User: The target is a bacterial type II toxin-antitoxin system RelE/ParE family toxin.

Target sequence: MTWKIEYPYEDVEQFILKLPAGLSAKYFHLTDLMIEFGANLGMPHTKPMSTGLFELRVKGKEGIARVFYCTKVGKRIIMLHGFIKKTPKTPSKDLRKAERRFKEVKDET

Starting minibinder: MSEEAKRYIKEAEDFLEKKLKEVKSEKAKKAQRREFFTASRMISRTDSEKQMERYLGEFKKIVNEIVKKANQ

Here is the predicted structure of the unmutated complex.
């Protein structure tokens, strides 16, 4: 039984749909692996941030994208927030947005 | 993949084939095909027809912009 990826936030959908070609190809390659093998692919591809919250790390020829996601019961992966990395550290605003959305998703039945 | 997703992907494919004929640039054609790949993957991943419709709509919008730029 495979995992399923869900996109409850429209701005995340738009971010994925508008990724540059190299980043897009890598995003779909990595997320295909997540569908087959699960949410925690391990470094360098995924990084746990807190219990149940993860960062997908997408490196391509156009630069680096980060996508925060979480897991829910029933082998569900929920995409929370994506951004193009401009600095070595994840900006605090992007992390706070992902953490807020993580709480929102966890509070749903 | 659901039967609804197949219909949405077919509509995206038909739109792509029409728009490929509207440009001469191979760079523009390649960009259009990449957008189709992205839309198809997103459509195939959902059971929500509302999301499929949104993904198809965004695909058409992006392809139209590529064609507009290529023909300036």
């Amino acid at each position: 039984m495979t995992w399923k990826i869900e996109y409850p936030y429209e701005d995340v959908e738009q971010f994925i749909l508008k990724l540059p070609a190299g980043l897009s190809a890598k995003y779909f390659h990595l997320t295909d692996l997540m569908i087959e093998f699960g949410a925690n692919l391990g470094m360098p591809h995924t990084k746990p941030m807190s219990t149940g919250l993860f960062e997908l790390r997408v490196k391509g020829k156009e630069g680096i994208a980060r996508v925060f996601y979480c897991t829910k019961v029933g082998k569900r992966i929920i995409m929370l927030h994506g951004f193009i990395k401009k600095t070595p550290k994840t900006p605090s605003k992007d992390l706070r947005k992902a953490e807020r959305r993580f709480k929102e998703v966890k509070d749903e039945t | 993949m659901s039967e609804e997703a197949k219909r949405y992907i077919k509509e995206a494919e038909d739109f792509l084939e029409k728009k490929l004929k509207e440009v001469k640039s191979e760079k523009a054609k390649k960009a259009q095909r990449r957008e189709f790949f992205t839309a198809s993957r997103m459509i195939s991943r959902t059971d929500s027809e509302k999301q499929m419709e949104r993904y198809l709509g965004e695909f058409k919008k992006i392809v139209n912009e590529i064609v507009k730029k290529a023909n300036q």

All structures and binding outcomes here are computed predictions, not measurements.

What happens with R45M and Y55N in the binder?

Expert: The pair is predicted to weaken binding greatly, so the starting design remains the incumbent, the best so far. Binder R45, on helix 2, forms a salt bridge with target D32, hydrogen bonds to K4, Y7 and T31, and rests against F28. Binder Y55, on helix 3, hydrogen bonds to target E13 and lies against L17. The variant cannot be placed reliably on the target, and the cost of each substitution cannot be separated.

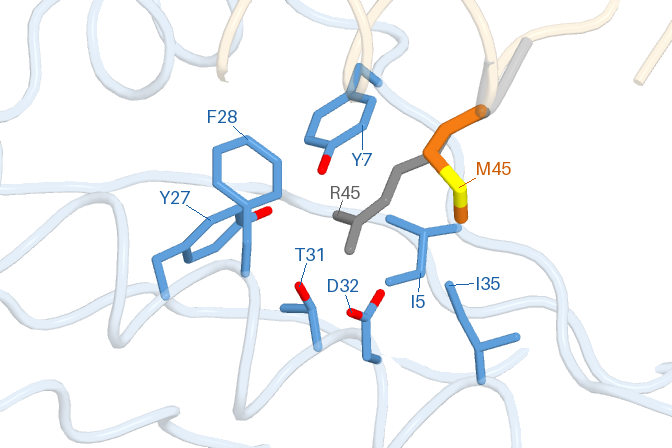
R45M laid onto the earlier design's pose, with the old side chain gray, the new one orange, and target residues including Y7, F28, T31 and D32 blue. The close-ups each come from a single predicted structure, whose polar contacts are dashed; the text follows the consensus of the predictions, so the two can differ.

User: What about R54F, on helix 3?

Expert: The modelled interaction gets much weaker. Binder R54 makes salt bridges with target E10 and E13. Phenylalanine puts a bulky, nonpolar ring beside this acidic patch, which may suit it poorly, but the model gives no dependable bound arrangement in which to check that.

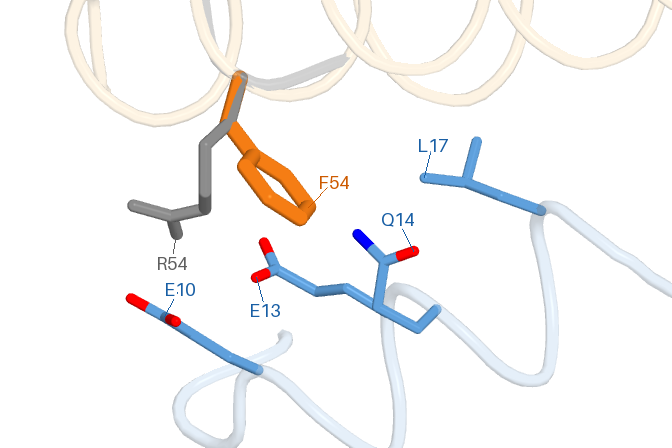
R54F laid onto the earlier design's pose, near target E10, E13, Q14 and L17.

User: How does E58Y fare, a turn further along?

Expert: It is a better predicted binder and becomes the incumbent. Binder E58 lies against target Q14 and L17 and pairs with K18. Tyrosine gives up that salt bridge, keeps the packing, and hydrogen bonds to target E10 and Q14 in this model. Its ring and hydroxyl may fit this partly polar surface better, at least in this design.

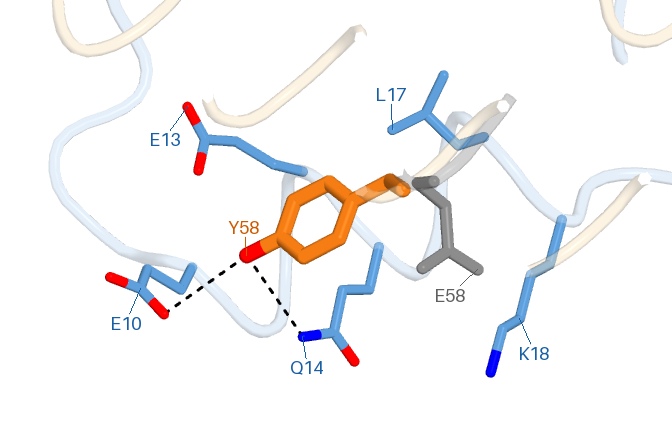
E58Y beside target E10, Q14, L17 and K18.

User: And R41K together with Q51K?

Expert: They are predicted to strengthen binding, and both carry forward. On helix 2, binder K41 does what arginine does, touching target F28 and pairing with D32. On helix 3, binder K51 keeps the hydrogen bond to the backbone of target Y7 and turns a hydrogen bond with E13 into a salt bridge. That new charge pair could explain the gain, though neither substitution is tested alone. Nearby, binder R54 loses its salt bridge with target E10.

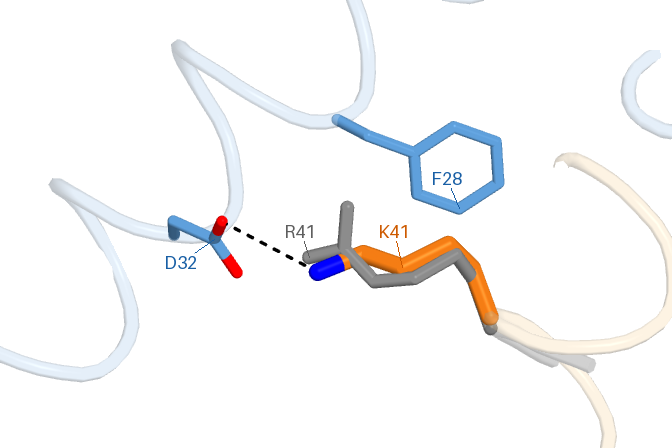
R41K with target F28 and D32.

User: What do R45F and Y58S do?

Expert: They give a far poorer predicted binder, and the incumbent stays. In its model, binder R45 pairs with target D32, hydrogen bonds to T31 and the F28 backbone, and lies along F28 and I35. Binder Y58 now shows only packing, against target Q14 and L17. Phenylalanine cannot supply arginine's polar contacts, and serine covers much less surface than tyrosine. Either could matter, but the variant's placement is too uncertain to read new contacts.

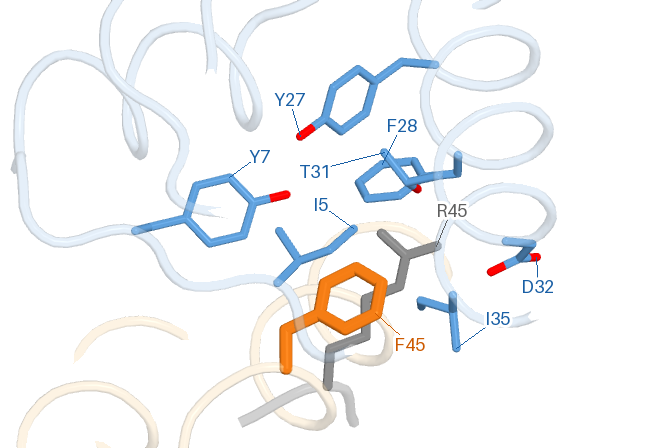
R45F among target F28, T31, D32 and I35.

User: How does a design with R34V and R54N compare?

Expert: The modelled interaction gets stronger, making this the incumbent. Binder V34, on helix 2, touches target A21 just as arginine does. In the starting model that arginine sits close to target K61, so removing its charge may ease a repulsion. Binder N54 makes no lasting contact, giving up arginine's packing on target E10 and salt bridge with E13. Those contacts appear dispensable here, so the earlier R54F result may owe more to the added ring. Which substitution brings the gain is unresolved.

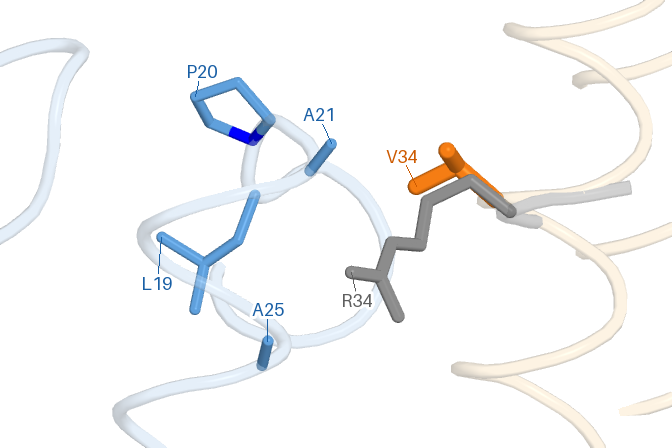
R34V near target L19, P20, A21 and A25.

User: What follows from F37H and K41E, both on helix 2?

Expert: Predicted binding weakens sharply, and neither is kept. Binder F37 leans on target F28, whereas histidine finds no stable partner. Binder E41 still touches target F28, but the salt bridge with D32 is gone, and binder R45 loses contact with target I35. Placing a negative charge near an aspartate is a plausible cause, though the histidine may contribute.

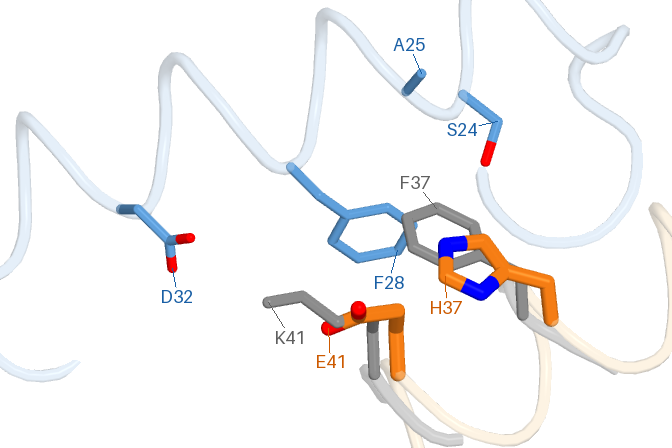
K41E and F37H with target S24, A25, F28 and D32.

User: And E35H, on the same helix?

Expert: This substitution is predicted to strengthen binding and joins the incumbent. Binder E35 only grazes target L17, K18 and L19. Histidine hydrogen bonds to the backbone of target L17 and settles against K18. Unlike a charged glutamate, it can donate a hydrogen bond, which probably suits the exposed carbonyl where this target helix ends.

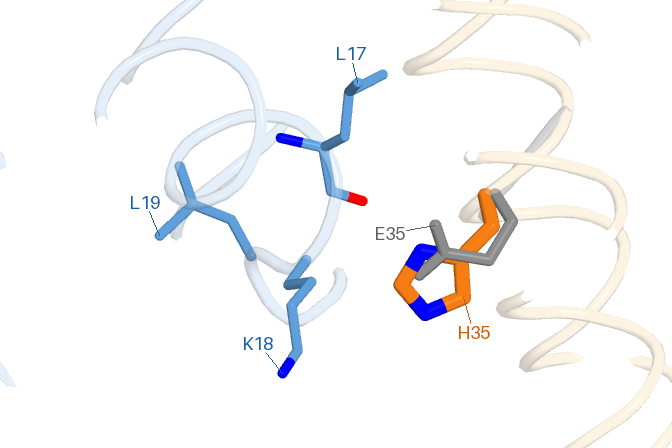
E35H beside target L17, K18 and L19.

User: What does T38L do, a turn along helix 2?

Expert: It makes a much poorer predicted binder and is dropped. Binder T38 nestles among target I16, L17 and F28 and hydrogen bonds to S24. Leucine touches target L17, S24 and F28, but has no hydroxyl for that bond. Binder H35 also loses its packing on target K18, and binder I62 loses target L17 and K18, suggesting that the larger side chain pushes the surfaces apart.

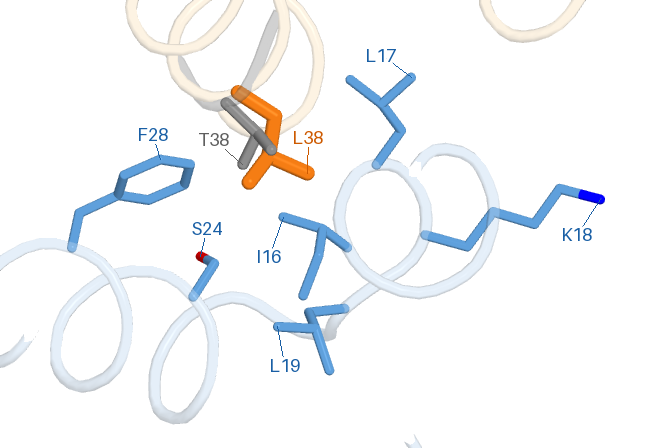
T38L among target I16, L17, S24 and F28.

User: How about R45Q alone?

Expert: The modelled interaction gets weaker, so arginine stays. Glutamine merely brushes target I5, Y7, F28 and I35, without arginine's salt bridge to D32 or its hydrogen bonds to T31 and the F28 backbone. The site appears to favor a long, positively charged side chain over a shorter neutral one.

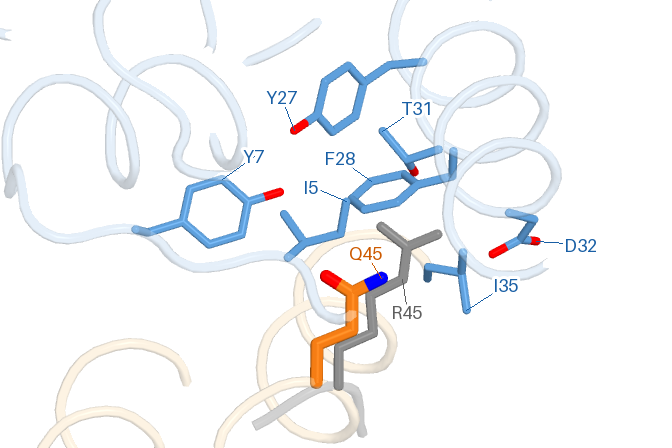
R45Q with target I5, Y7, F28, T31, D32 and I35.

User: And F37N combined with R45W?

Expert: A large loss of binding is predicted, leaving the incumbent in place. Binder N37 lets go of target F28. Binder W45 covers target F28 and I35 but makes none of arginine's polar contacts. A new contact between binder M42 and target I16 does not make up the difference. This fits a need for charge at binder position 45, although the pair does not isolate it.

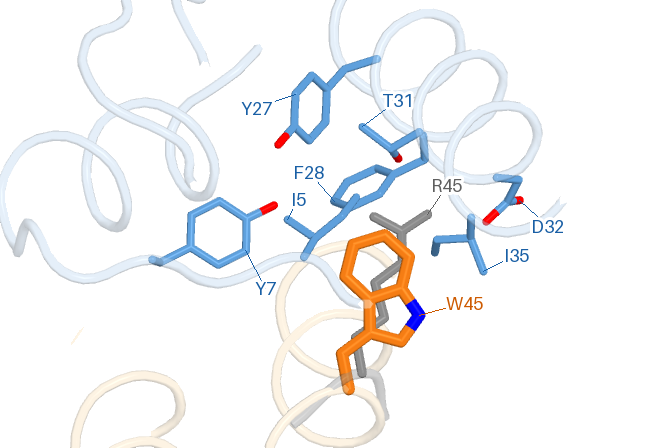
R45W near target F28, T31, D32 and I35.

User: What does F37R do by itself?

Expert: Predicted binding is essentially unchanged, and the incumbent keeps F37. Arginine loses the ring's contact with target F28 and forms no steady replacement, so that contact seems to contribute little. By inference, K41E and R45W are the likelier causes of the losses in their pairs, though histidine and asparagine need not behave like arginine.

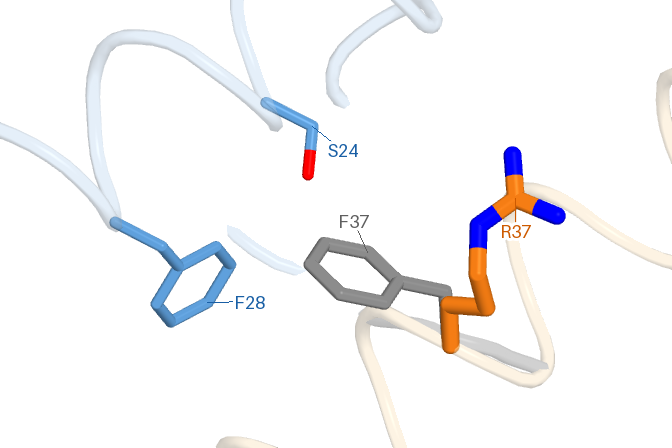
F37R beside target S24 and F28.

User: What if Y58E restores the starting glutamate?

Expert: The modelled interaction stays about level, and Y58 is retained. Glutamate lies against target Q14 and L17 as tyrosine does, without recovering the salt bridge to K18. Binder T38 loses target I16, and binder I62 loses target L17 and K18. Tyrosine's earlier advantage may depend on the surrounding design; the contacts do not settle why.

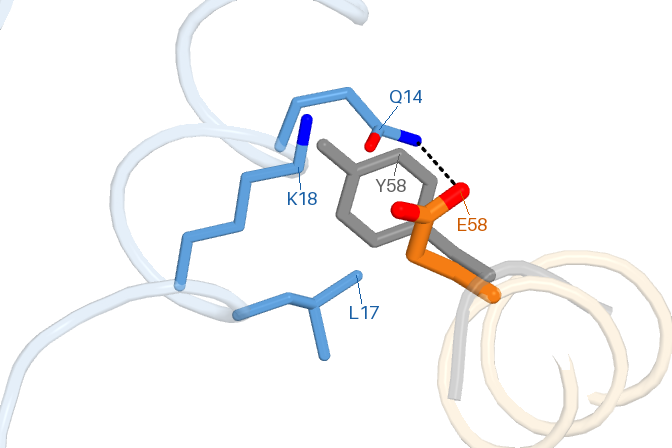
Y58E with target Q14, L17 and K18.

User: How do H35S and K68E fare?

Expert: This is a comparable predicted binder, so the incumbent stands. Binder S35 lacks histidine's contacts with target L17 and K18, and binder M42 also loses target L17. Binder position 68, on helix 3, has no persistent target contact with either side chain. The contacts do not explain the level result. Perhaps part of the benefit of E35H comes from removing glutamate, or K68E offsets a loss.

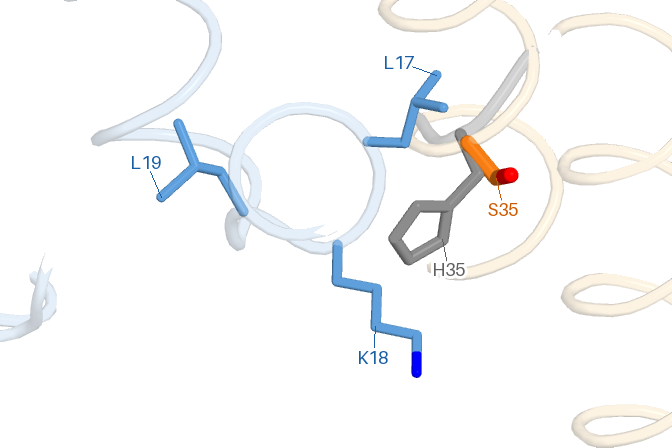
H35S near target L17, K18 and L19.

User: What about V34K with R45Q?

Expert: Together they are predicted to weaken binding, and neither carries forward. Binder K34 keeps the contact with target A21 and adds hydrogen bonds to the L17 and L19 backbone. Binder Q45 now hydrogen bonds to target Y7 and T31 and touches I5, F28 and I35, but still lacks the D32 salt bridge. Elsewhere, binder F37 gains target A25, while binder H35 loses target L17 and K18, and binder T38 loses target I16. As R45Q alone is also unfavorable, the missing charge is a reasonable suspect.

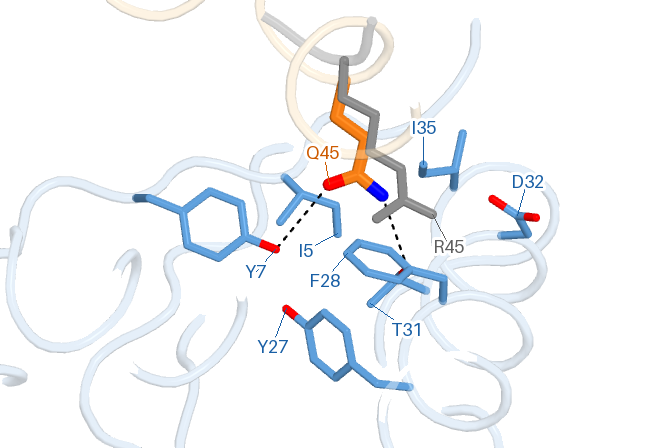
R45Q among target I5, Y7, F28, T31 and D32.

User: What is the result of T38M and K41Y?

Expert: The modelled interaction becomes far weaker, and both are set aside. Binder M38 touches target L17, L19, S24 and F28 but loses the S24 hydrogen bond. Binder Y41 stays against target F28 and trades the D32 salt bridge for packing and a hydrogen bond. Binder R45 also loses its packing on target F28 and I35 and its bond to T31. Crowding would fit the T38L result, but either substitution could be responsible.

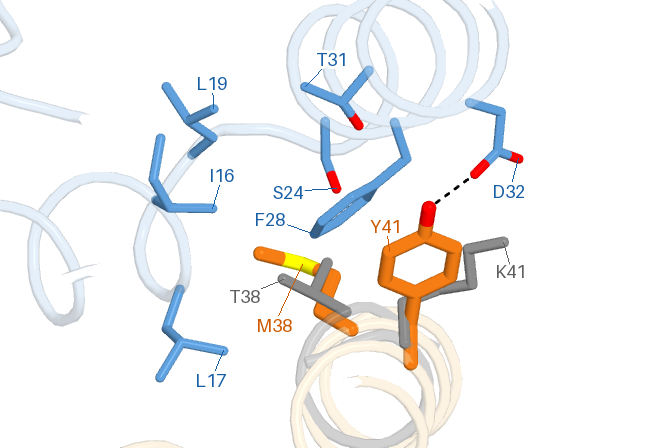
T38M and K41Y with target L17, L19, S24, F28 and D32.

User: And M42I, on helix 2?

Expert: It is a far poorer predicted binder, so methionine stays. Binder M42 reaches across target Y7, L17 and F28, whereas isoleucine touches only Y7. Both are hydrophobic, which points to shape: the shorter, branched isoleucine probably cannot span the patch as flexible methionine does.

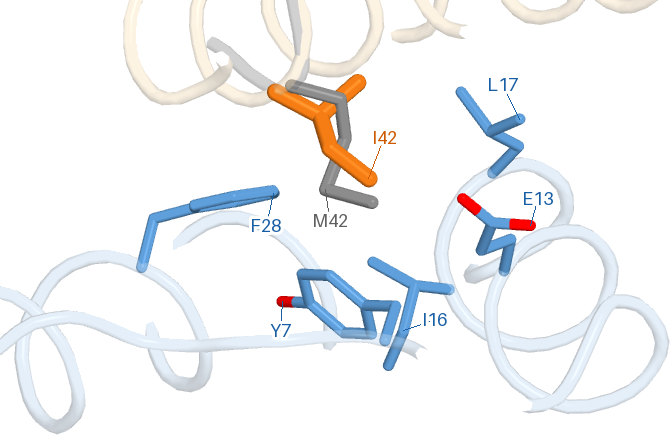
M42I among target Y7, I16, L17 and F28.

User: Which design is best overall, and what does this target want?

Expert: The best is the incumbent carrying R34V, E35H, R41K, Q51K, R54N and E58Y. It is a far better predicted binder than the start, with a confidently modelled interface.

Final sequence: MSEEAKRYIKEAEDFLEKKLKEVKSEKAKKAQRVHFFTASKMISRTDSEKKMENYLGYFKKIVNEIVKKANQ

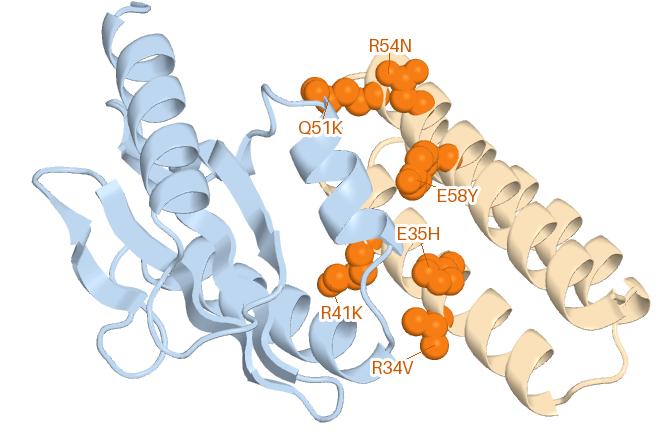
The whole final complex, with the target pale blue, the binder pale orange, and side chains that differ from the start as orange spheres.

The predictions favor a binder whose helix 2 fits closely over target L17 and F28. Binder position 38 does best with small threonine, whose hydroxyl reaches target S24, and position 42 with long, flexible methionine. Beside this core, they favor positive charges facing the target's acids: binder R45 and K41 at target D32, and probably binder K51 at target E13. Of these charges, only R45 is tested alone.

Binder Y55 contacts target E13 and binder D47 pairs with target K4, though their separate worth is unknown. At the edge, the predictions favor histidine over glutamate at binder position 35, and V34 with N54 over the original arginines. Binder positions 37 and 58 appear more tolerant.

The changes to avoid, by these predictions, are extra bulk at binder position 38, a short branched side chain at 42, a neutral residue at 45, phenylalanine at 54 and, probably, a negative charge at 41.